User: The target is a Rhodobacterales protein with a GreA/GreB transcription elongation factor C-terminal domain.

Target sequence: MTIVNLAQPPTGGDFRSIFARTAAETGFLLTANDRSGVERMLRHRGTKHAPNPALLNGLLRHKLRISQPAPEPVPPTLVVAGCHVTYMISGEGARSGTLVMSSVPVPGRLLVATLLGATLLGMRKMQKVPLLRDTGEIDTLVVLDVAPPPEFDAA

Starting 68-residue minibinder: MSKLKKEIEEFLKEAFEIRKEREGYDYDEDPEEKVAYAISIFQELEDDEPLELVKKIRKSILKKLKER

Co-folded model of the target and the binder:
Amino acid sequence: MTIVNLAQPPTGGDFRSIFARTAAETGFLLTANDRSGVERMLRHRGTKHAPNPALLNGLLRHKLRISQPAPEPVPPTLVVAGCHVTYMISGEGARSGTLVMSSVPVPGRLLVATLLGATLLGMRKMQKVPLLRDTGEIDTLVVLDVAPPPEFDAA
Amino acid sequence: MSKLKKEIEEFLKEAFEIRKEREGYDYDEDPEEKVAYAISIFQELEDDEPLELVKKIRKSILKKLKER
């Protein structure tokens, strides 16, 4: 018996285009700084301490591949590294934290080197996206608010 | 021939067949968006380490997709 007898389904890229009508609105925007930060994180194995490093690396590579360049000036509703983000995961109350391009845990910080932080990076206020959990569940994540880092934004 | 690559291929085949049976109908965006999301991430994986998690995700998504 050979598996060649089955009609070959499209590859993941082709499969994604078949479903792209439903995924097209899940666009992410990355600033040049954030794109570079993620690339450095991947190159220097900044994800090695995550519960599932291979999965987190896949998510980060996915984010890099599908993201568009952020416009200039950076919209205040765009989640960038350094911002304070308020978000909600389906079935849970609102949470917040400062998103940082780092793999070193600090209380009160959301690390880009986590499934949550990697997903938040490049989202916009009121955007809803799938959130992969380390348990294998896929929840829904929404950004409720974005604020600049506490030390400023005189404008 | 990695186990992960085979798992992804099986996921694609099954999702494609379900989608084909539903051709022309309105879709529930949530399960289909999750299929596209999962496949996009799985294709970026470089080893078999997360295979059990990939299997769990596949089963959960396909169950929801079939319910439509």
């Amino acid at each position: 018996m050979t598996i060649v007898n089955l009609a070959q389904p499209p590859t993941g890229g082709d499969f994604r285009s078949i479903f792209a009508r439903t995924a097209a609105e899940t666009g992410f925007l990355l600033t040049a700084n954030d794109r570079s930060g993620v690339e450095r994180m991947l190159r220097h194995r900044g994800t090695k301490h995550a519960p599932n490093p291979a999965l987190l690396n896949g998510l980060l590579r996915h984010k890099l591949r599908i993201s568009q360049p952020a416009p200039e000036p950076v919209p205040p509703t765009l989640v960038v590294a350094g911002c304070h983000v308020t978000y909600m995961i389906s079935g849970e109350g609102a949470r917040s934290g400062t998103l940082v391009m780092s793999s070193v845990p600090v209380p009160g910080r959301l690390l880009v080197a986590t499934l949550l932080g990697a997903t938040l990076l490049g989202m916009r206020k009121m955007q809803k996206v799938p959130l992969l959990r380390d348990t294998g569940e896929i929840d829904t994540l929404v950004v409720l608010d974005v604020a600049p880092p506490p030390e400023f934004d005189a404008a | 021939m990695s186990k992960l690559k085979k798992e992804i291929e099986e996921f694609l085949k099954e999702a494609f067949e379900i989608r084909k049976e539903r051709e022309g109908y309105d879709y529930d965006e949530d399960p289909e968006e999750k299929v596209a999301y999962a496949i996009s991430i799985f294709q970026e994986l470089e080893d078999d380490e997360p295979l059990e998690l990939v299997k769990k995700i596949r089963k959960s998504i396909l169950k929801k997709l079939k319910e439509r």

What is the site like?

Expert: It combines target helices, including those bearing F15 and L55 to R65, with strands around L132 and I138 and nearby loops. Three binder helices face it. All structures and outcomes here are model predictions, so experiments could disagree.

User: The starting design is the current lead. Is predicted binding better after binder mutation I41L, or not?

Expert: Not. It's predicted to be worse. I41, in helix 2, rests against target G58 and L59, while the leucine variant has no reliable placement. Both residues are hydrophobic, so isoleucine's shape may matter.

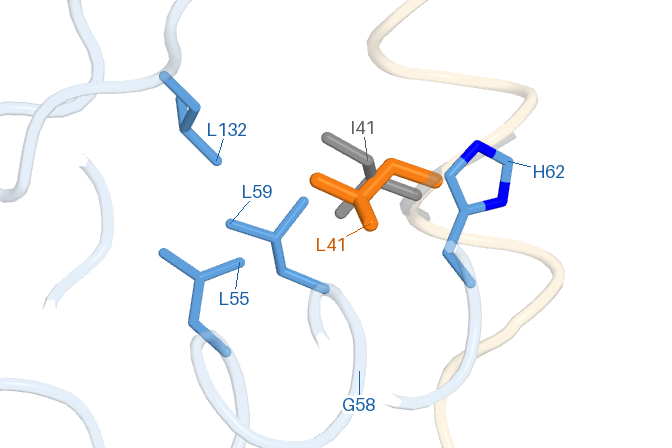
I41L near target G58 and L59, with the old side chain gray, the new one orange and target residues blue. Each close-up shows one of several predicted models, with close polar atoms joined by dashes; some don't hold up in repeat predictions, and the text doesn't count them.

User: Give a verdict on F16Q, I39M and K56N: tighter, looser, or same binding?

Expert: Looser, as modelled. F16 in helix 1 lies against target P10, while I39 and K56 only graze target G12 and T135. The variant's contacts are uncertain. Losing an aromatic ring against proline could hurt, but no mutation is isolated.

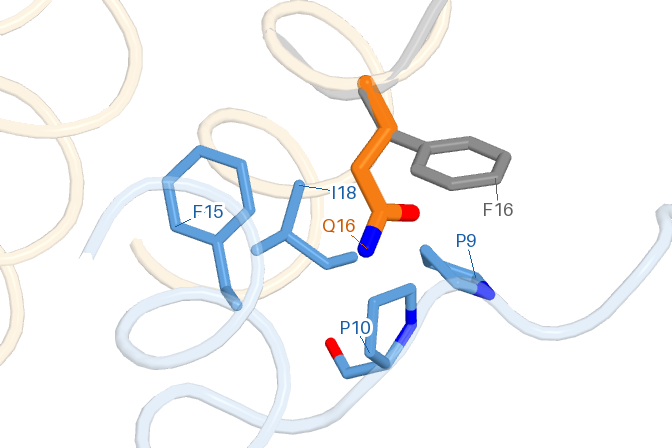
F16Q, overlaid on the current lead's pose, near target P10 and F15.

User: Do L12N, I41Q and Q43S weaken the interaction?

Expert: Yes, the predicted interaction weakens greatly. L12 in helix 1 covers target T11, G12 and F15, I41 meets G58 and L59, and Q43 skims G12 and G13. No dependable pose emerges, plausibly because polar amides replace hydrophobic side chains on both helices.

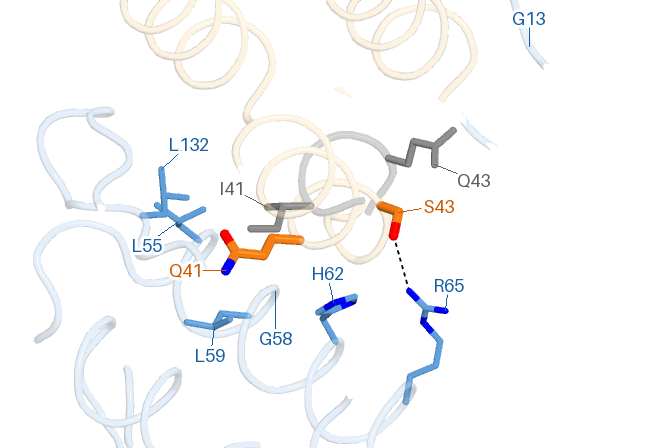
I41Q and Q43S near target G13, G58 and L59.

User: Is binding better after A15E, E44Q and L53W?

Expert: No, it's predicted to be far worse. Binder A15 touches target F15, and L53 in helix 3 touches N52 and L55. E44 in helix 2 contacts target G58, R61 and H62 and forms a salt bridge with R65. The new arrangement is unresolved; added charge, lost charge and extra bulk could each contribute.

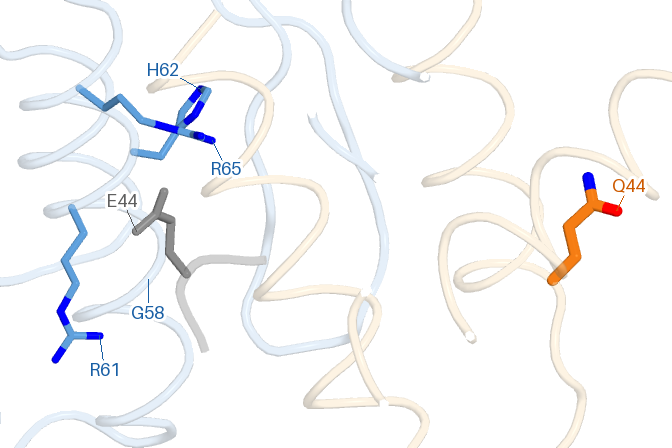
E44Q, overlaid on the current lead's pose, near target R61 and R65.

User: What's the verdict on L45F?

Expert: Looser, by prediction. L45, in the loop after helix 2, only brushes target A54, L55 and G58. With phenylalanine the binder has no clear position, so that light contact may not mean room for a ring.

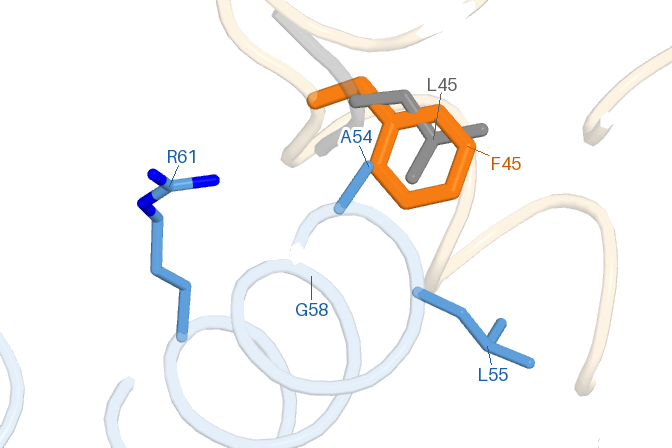
L45F near target A54, L55 and G58.

User: Does E29P weaken the interaction?

Expert: Yes, it weakens the computed interaction and leaves the docking uncertain. E29 sits in the loop before helix 2 without lasting target contact, so contacts don't explain this. Proline might restrict the loop's backbone.

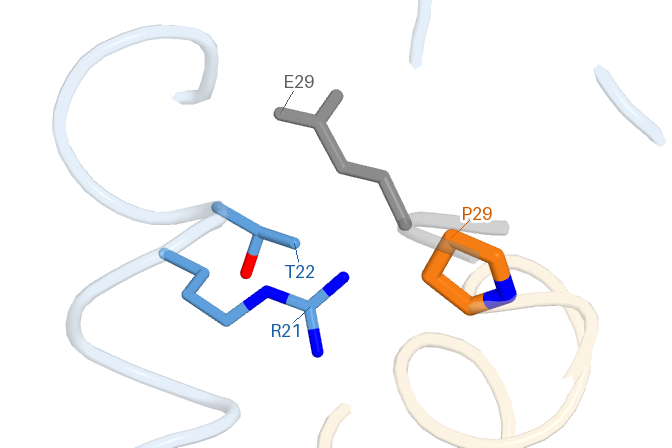
E29P near target R21 and T22.

User: Is binding better after I39R, or not?

Expert: Not. The prediction is worse, with no settled pose. I39 in helix 2 only grazes target G12, which explains little, though a long, charged side chain may fit poorly there.

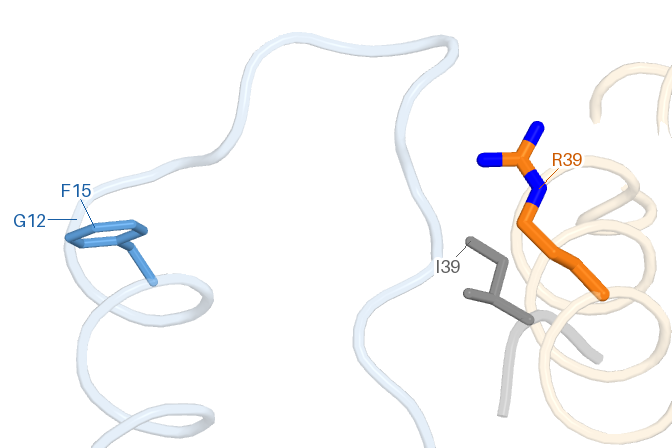
I39R near target G12 and F15.

User: Tighter, looser or the same with L12Y, I39R and E44S?

Expert: Looser in the model, and the new contacts are unclear. Tyrosine adds bulk where L12 meets target F15, and serine cannot reproduce E44's salt bridge to R65. Since I39R already loses alone, this trial says little about either.

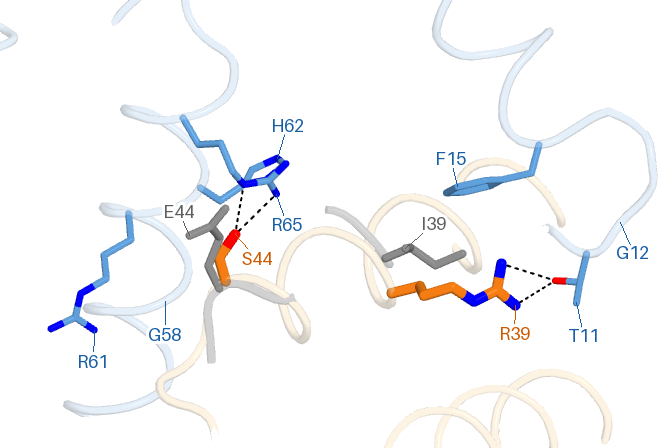
E44S and I39R near target G12, F15 and R65.

User: Does K13F weaken the interaction?

Expert: Yes, it's expected to. K13 in helix 1 has no persistent target contact, and the phenylalanine variant can't be placed reliably. The contacts offer no explanation.

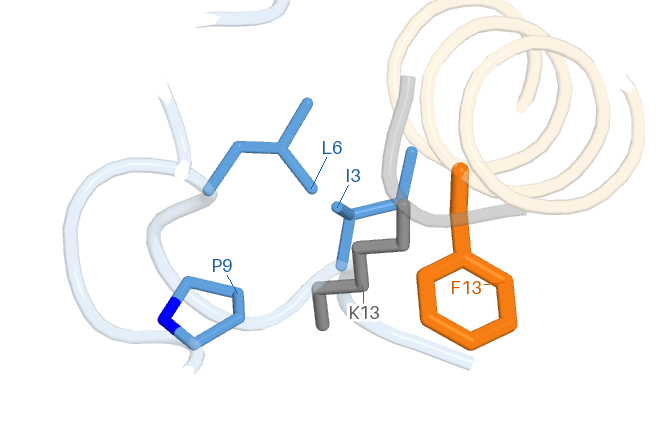
K13F near target I3, L6 and P9.

User: Is binding better after Y37Q?

Expert: No, the prediction is far worse. Y37 in helix 2 lies against target P130, L132 and I138 and hydrogen-bonds to the L132 backbone. Glutamine gives no trustworthy pose. It can hydrogen-bond too, but probably cannot replace a broad ring on this nonpolar patch.

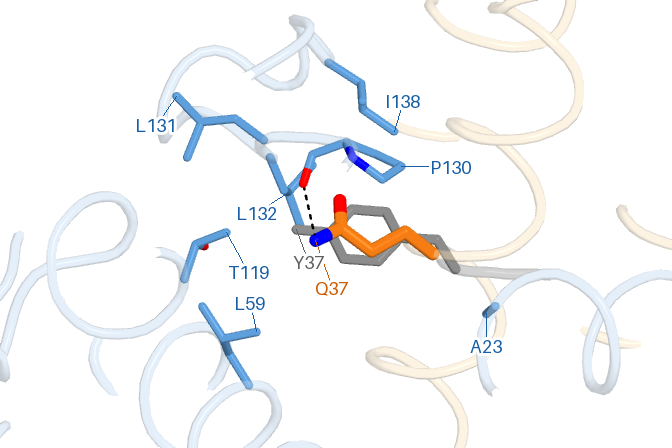
Y37Q near target P130, L132 and I138.

User: Give a verdict on F16V, E44G and L53I.

Expert: Looser, as computed, with the placement in doubt. The mutations remove the ring against target P10, remove the charge paired with R65, and reshape the side chain against L55. Glycine may also destabilize helix 2. These effects can't be separated.

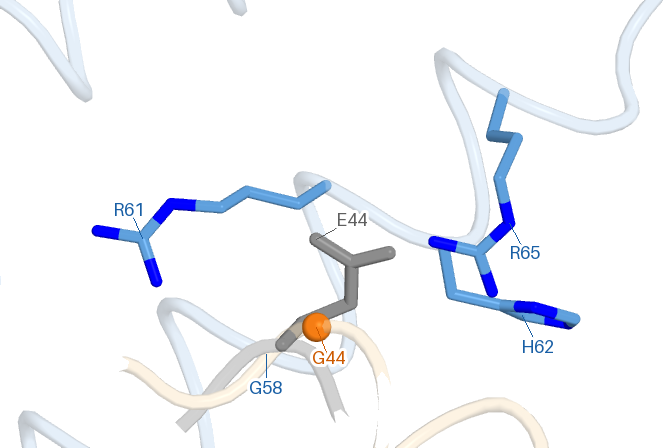
E44G near target R61, H62 and R65.

User: Do L12A, A36V and L45G weaken the interaction?

Expert: Yes, sharply, in the prediction. L12 and L45 shrink, presumably giving up nonpolar contact around target F15 and L55. A36, in helix 2 and just reaching target F19, grows. The resulting pose is undetermined, and no single mutation can be blamed.

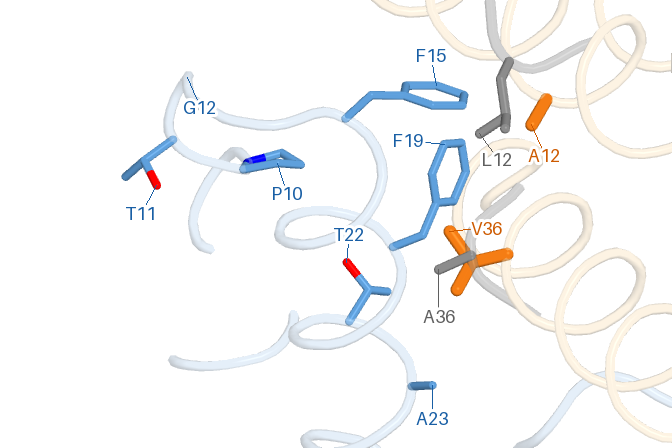
L12A and A36V near target F15 and F19.

User: Is binding better after E32D, E33N and E44L, or not?

Expert: Not. It's modelled as worse, without a clear binding position. In helix 2, E32 makes no regular contact and E33 touches target P130. Leucine cannot pair with target R65. Each E44 replacement so far removes the charge and loses, though always alongside other mutations.

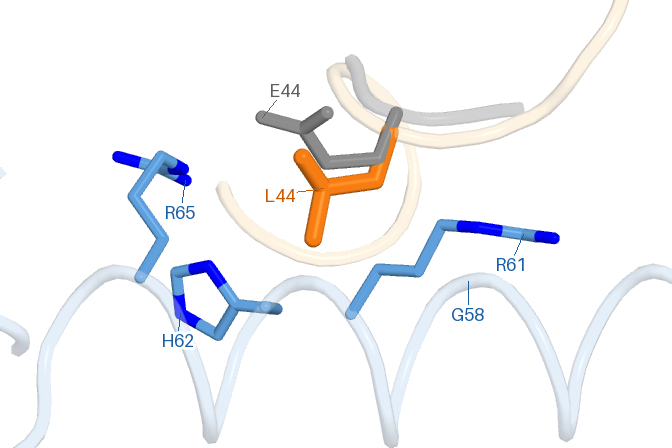
E44L near target R61, H62 and R65.

User: What's the verdict on K34D?

Expert: Tighter, by prediction, so this variant becomes the current lead. K34 in helix 2 touches target I138 and hydrogen-bonds to its backbone; aspartate keeps only the touch. The binder shifts, with F16 gaining target L6 and V35 leaving target F15. The gain may come from that repositioning, since the local contacts don't explain it.

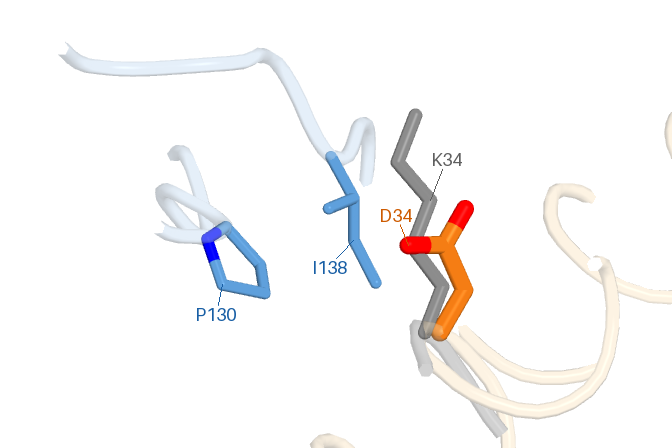
K34D near target P130 and I138.

User: Does Y37F weaken the interaction?

Expert: Yes, the predicted interaction is weaker than the current lead's. Phenylalanine keeps target P130 and L132 and gains L59, but loses I138 and the hydrogen bond to the L132 backbone. Binder K56 also loses a hydrogen bond the lead makes to the target T135 backbone. Tyrosine's hydroxyl apparently helps in this pose.

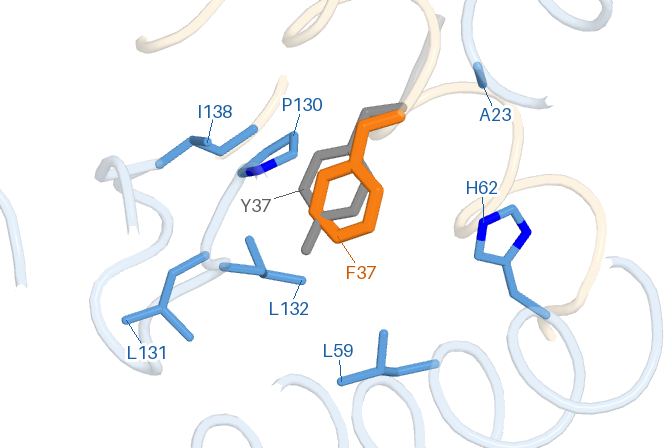
Y37F near target L59, P130 and L132.

User: Is binding better after K13R, L53K and K64F?

Expert: No, it's computed to be far worse. In the current lead, K13 skims target P10, L53 meets N52 and L55, and K64 in helix 3 hydrogen-bonds to the I138 backbone. The variant's contacts are unresolved. Placing charge against L55 and losing that bond are both plausible costs.

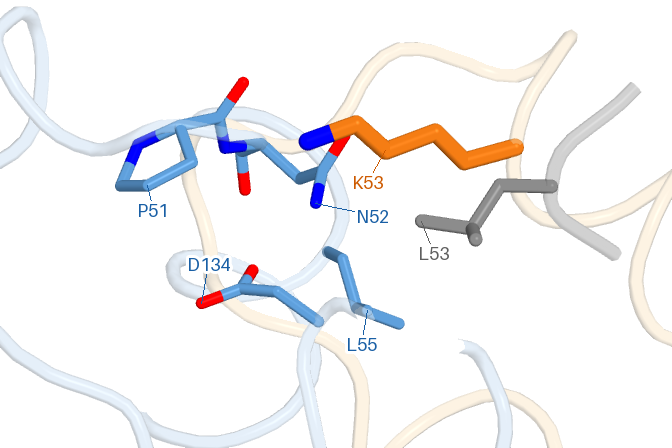
L53K, overlaid on the current lead's pose, near target N52 and L55.

User: Tighter, looser or the same with A15I, F16K and D30E?

Expert: Much looser, as modelled, with no reliable pose. Binder A15 now lacks steady contact, and loop residue D30 only brushes target R21. F16 lies against target L6, P9 and P10, a nonpolar surface likely to suit lysine poorly, though that mutation isn't isolated.

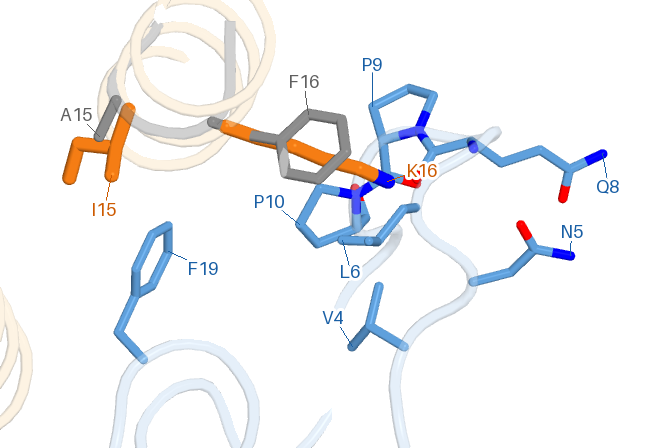
F16K and A15I, overlaid on the current lead's pose, near target L6, P9 and P10.

User: Does P50D weaken the interaction?

Expert: Probably, though the prediction is uncertain. Both residues touch target A54 from the loop before helix 3, so the contacts reveal no cause. Proline's rigidity may help shape that loop.

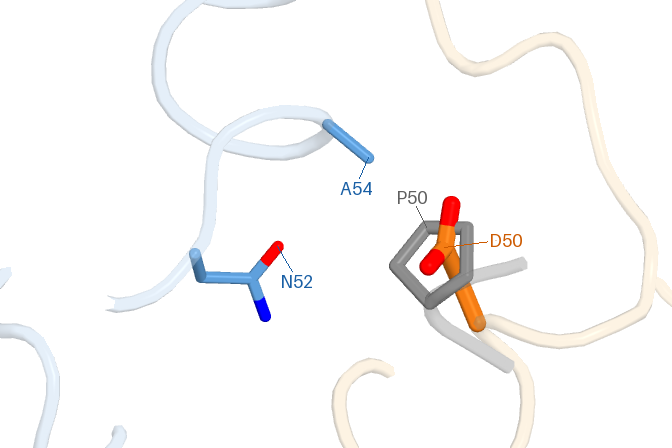
P50D near target N52 and A54.

User: Is binding better after E32Y, A36I and S40D, or not?

Expert: Better, yes, and by a large predicted margin, so all three helix 2 mutations enter the current lead. Y32 rests on target F19, which E32 only grazes. I36 extends alanine's F19 contact to target F15, R16 and A20. D40 trades serine's hydrogen bond to target H62 for a salt bridge with R16, while still touching H62.

Elsewhere, binder I41 gains target L132, and S60 hydrogen-bonds to the G136 backbone. Y37 gains target V129 but leaves L132 and I138, losing its hydrogen bond. Broader hydrophobic coverage and charge pairing plausibly explain the gain, but no mutation earns the credit alone.

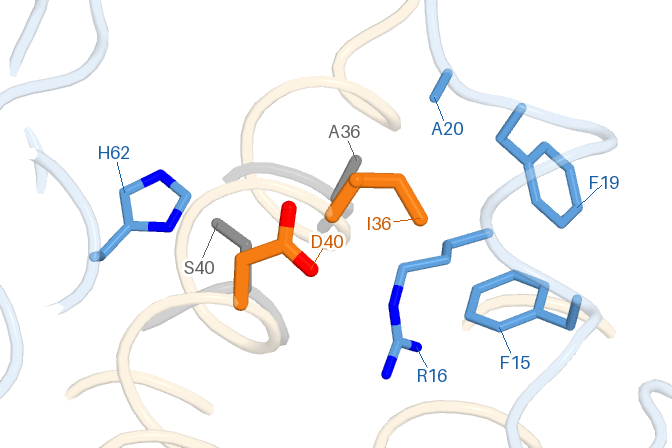
A36I and S40D near target F15, R16, F19 and H62.

User: Which design is best overall?

Expert: The one carrying E32Y, K34D, A36I and S40D. It is predicted to bind far better than the start, with a confidently modelled interface.

Final sequence: MSKLKKEIEEFLKEAFEIRKEREGYDYDEDPYEDVIYAIDIFQELEDDEPLELVKKIRKSILKKLKER

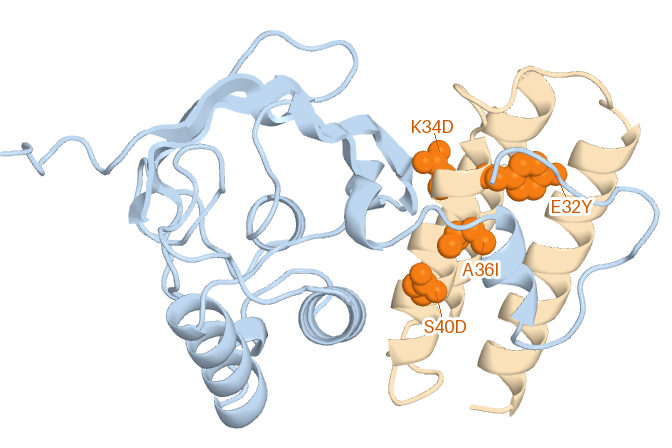
The final complex, target pale blue and binder pale orange, with side chains that differ from the start as orange spheres.

User: What does this target want from a binder?

Expert: The predictions favor hydrophobic cover for target F15 and F19, supplied by binder L12, Y32, I36 and I39, with F16 against target L6, P9 and P10. They favor isoleucine at binder position 41 against target G58, L59 and L132, and tyrosine at 37 beside P130, although its hydrogen bond is absent from the best design. On helix 3, nonpolar L53, I57 and I61 cover target L55, L132 and I138.

Acidic binder residues meet the target's arginines: D40 with R16, E44 with R65, and E46 with R61. Aspartate is also preferred to lysine at binder position 34.

The predictions discourage replacing Y37 or I41, and introducing F13, P29, R39 or F45 into the binder. More tentatively, since the evidence comes from combined mutations, they argue against neutralizing E44 or putting polar side chains at binder positions 12, 16 and 53.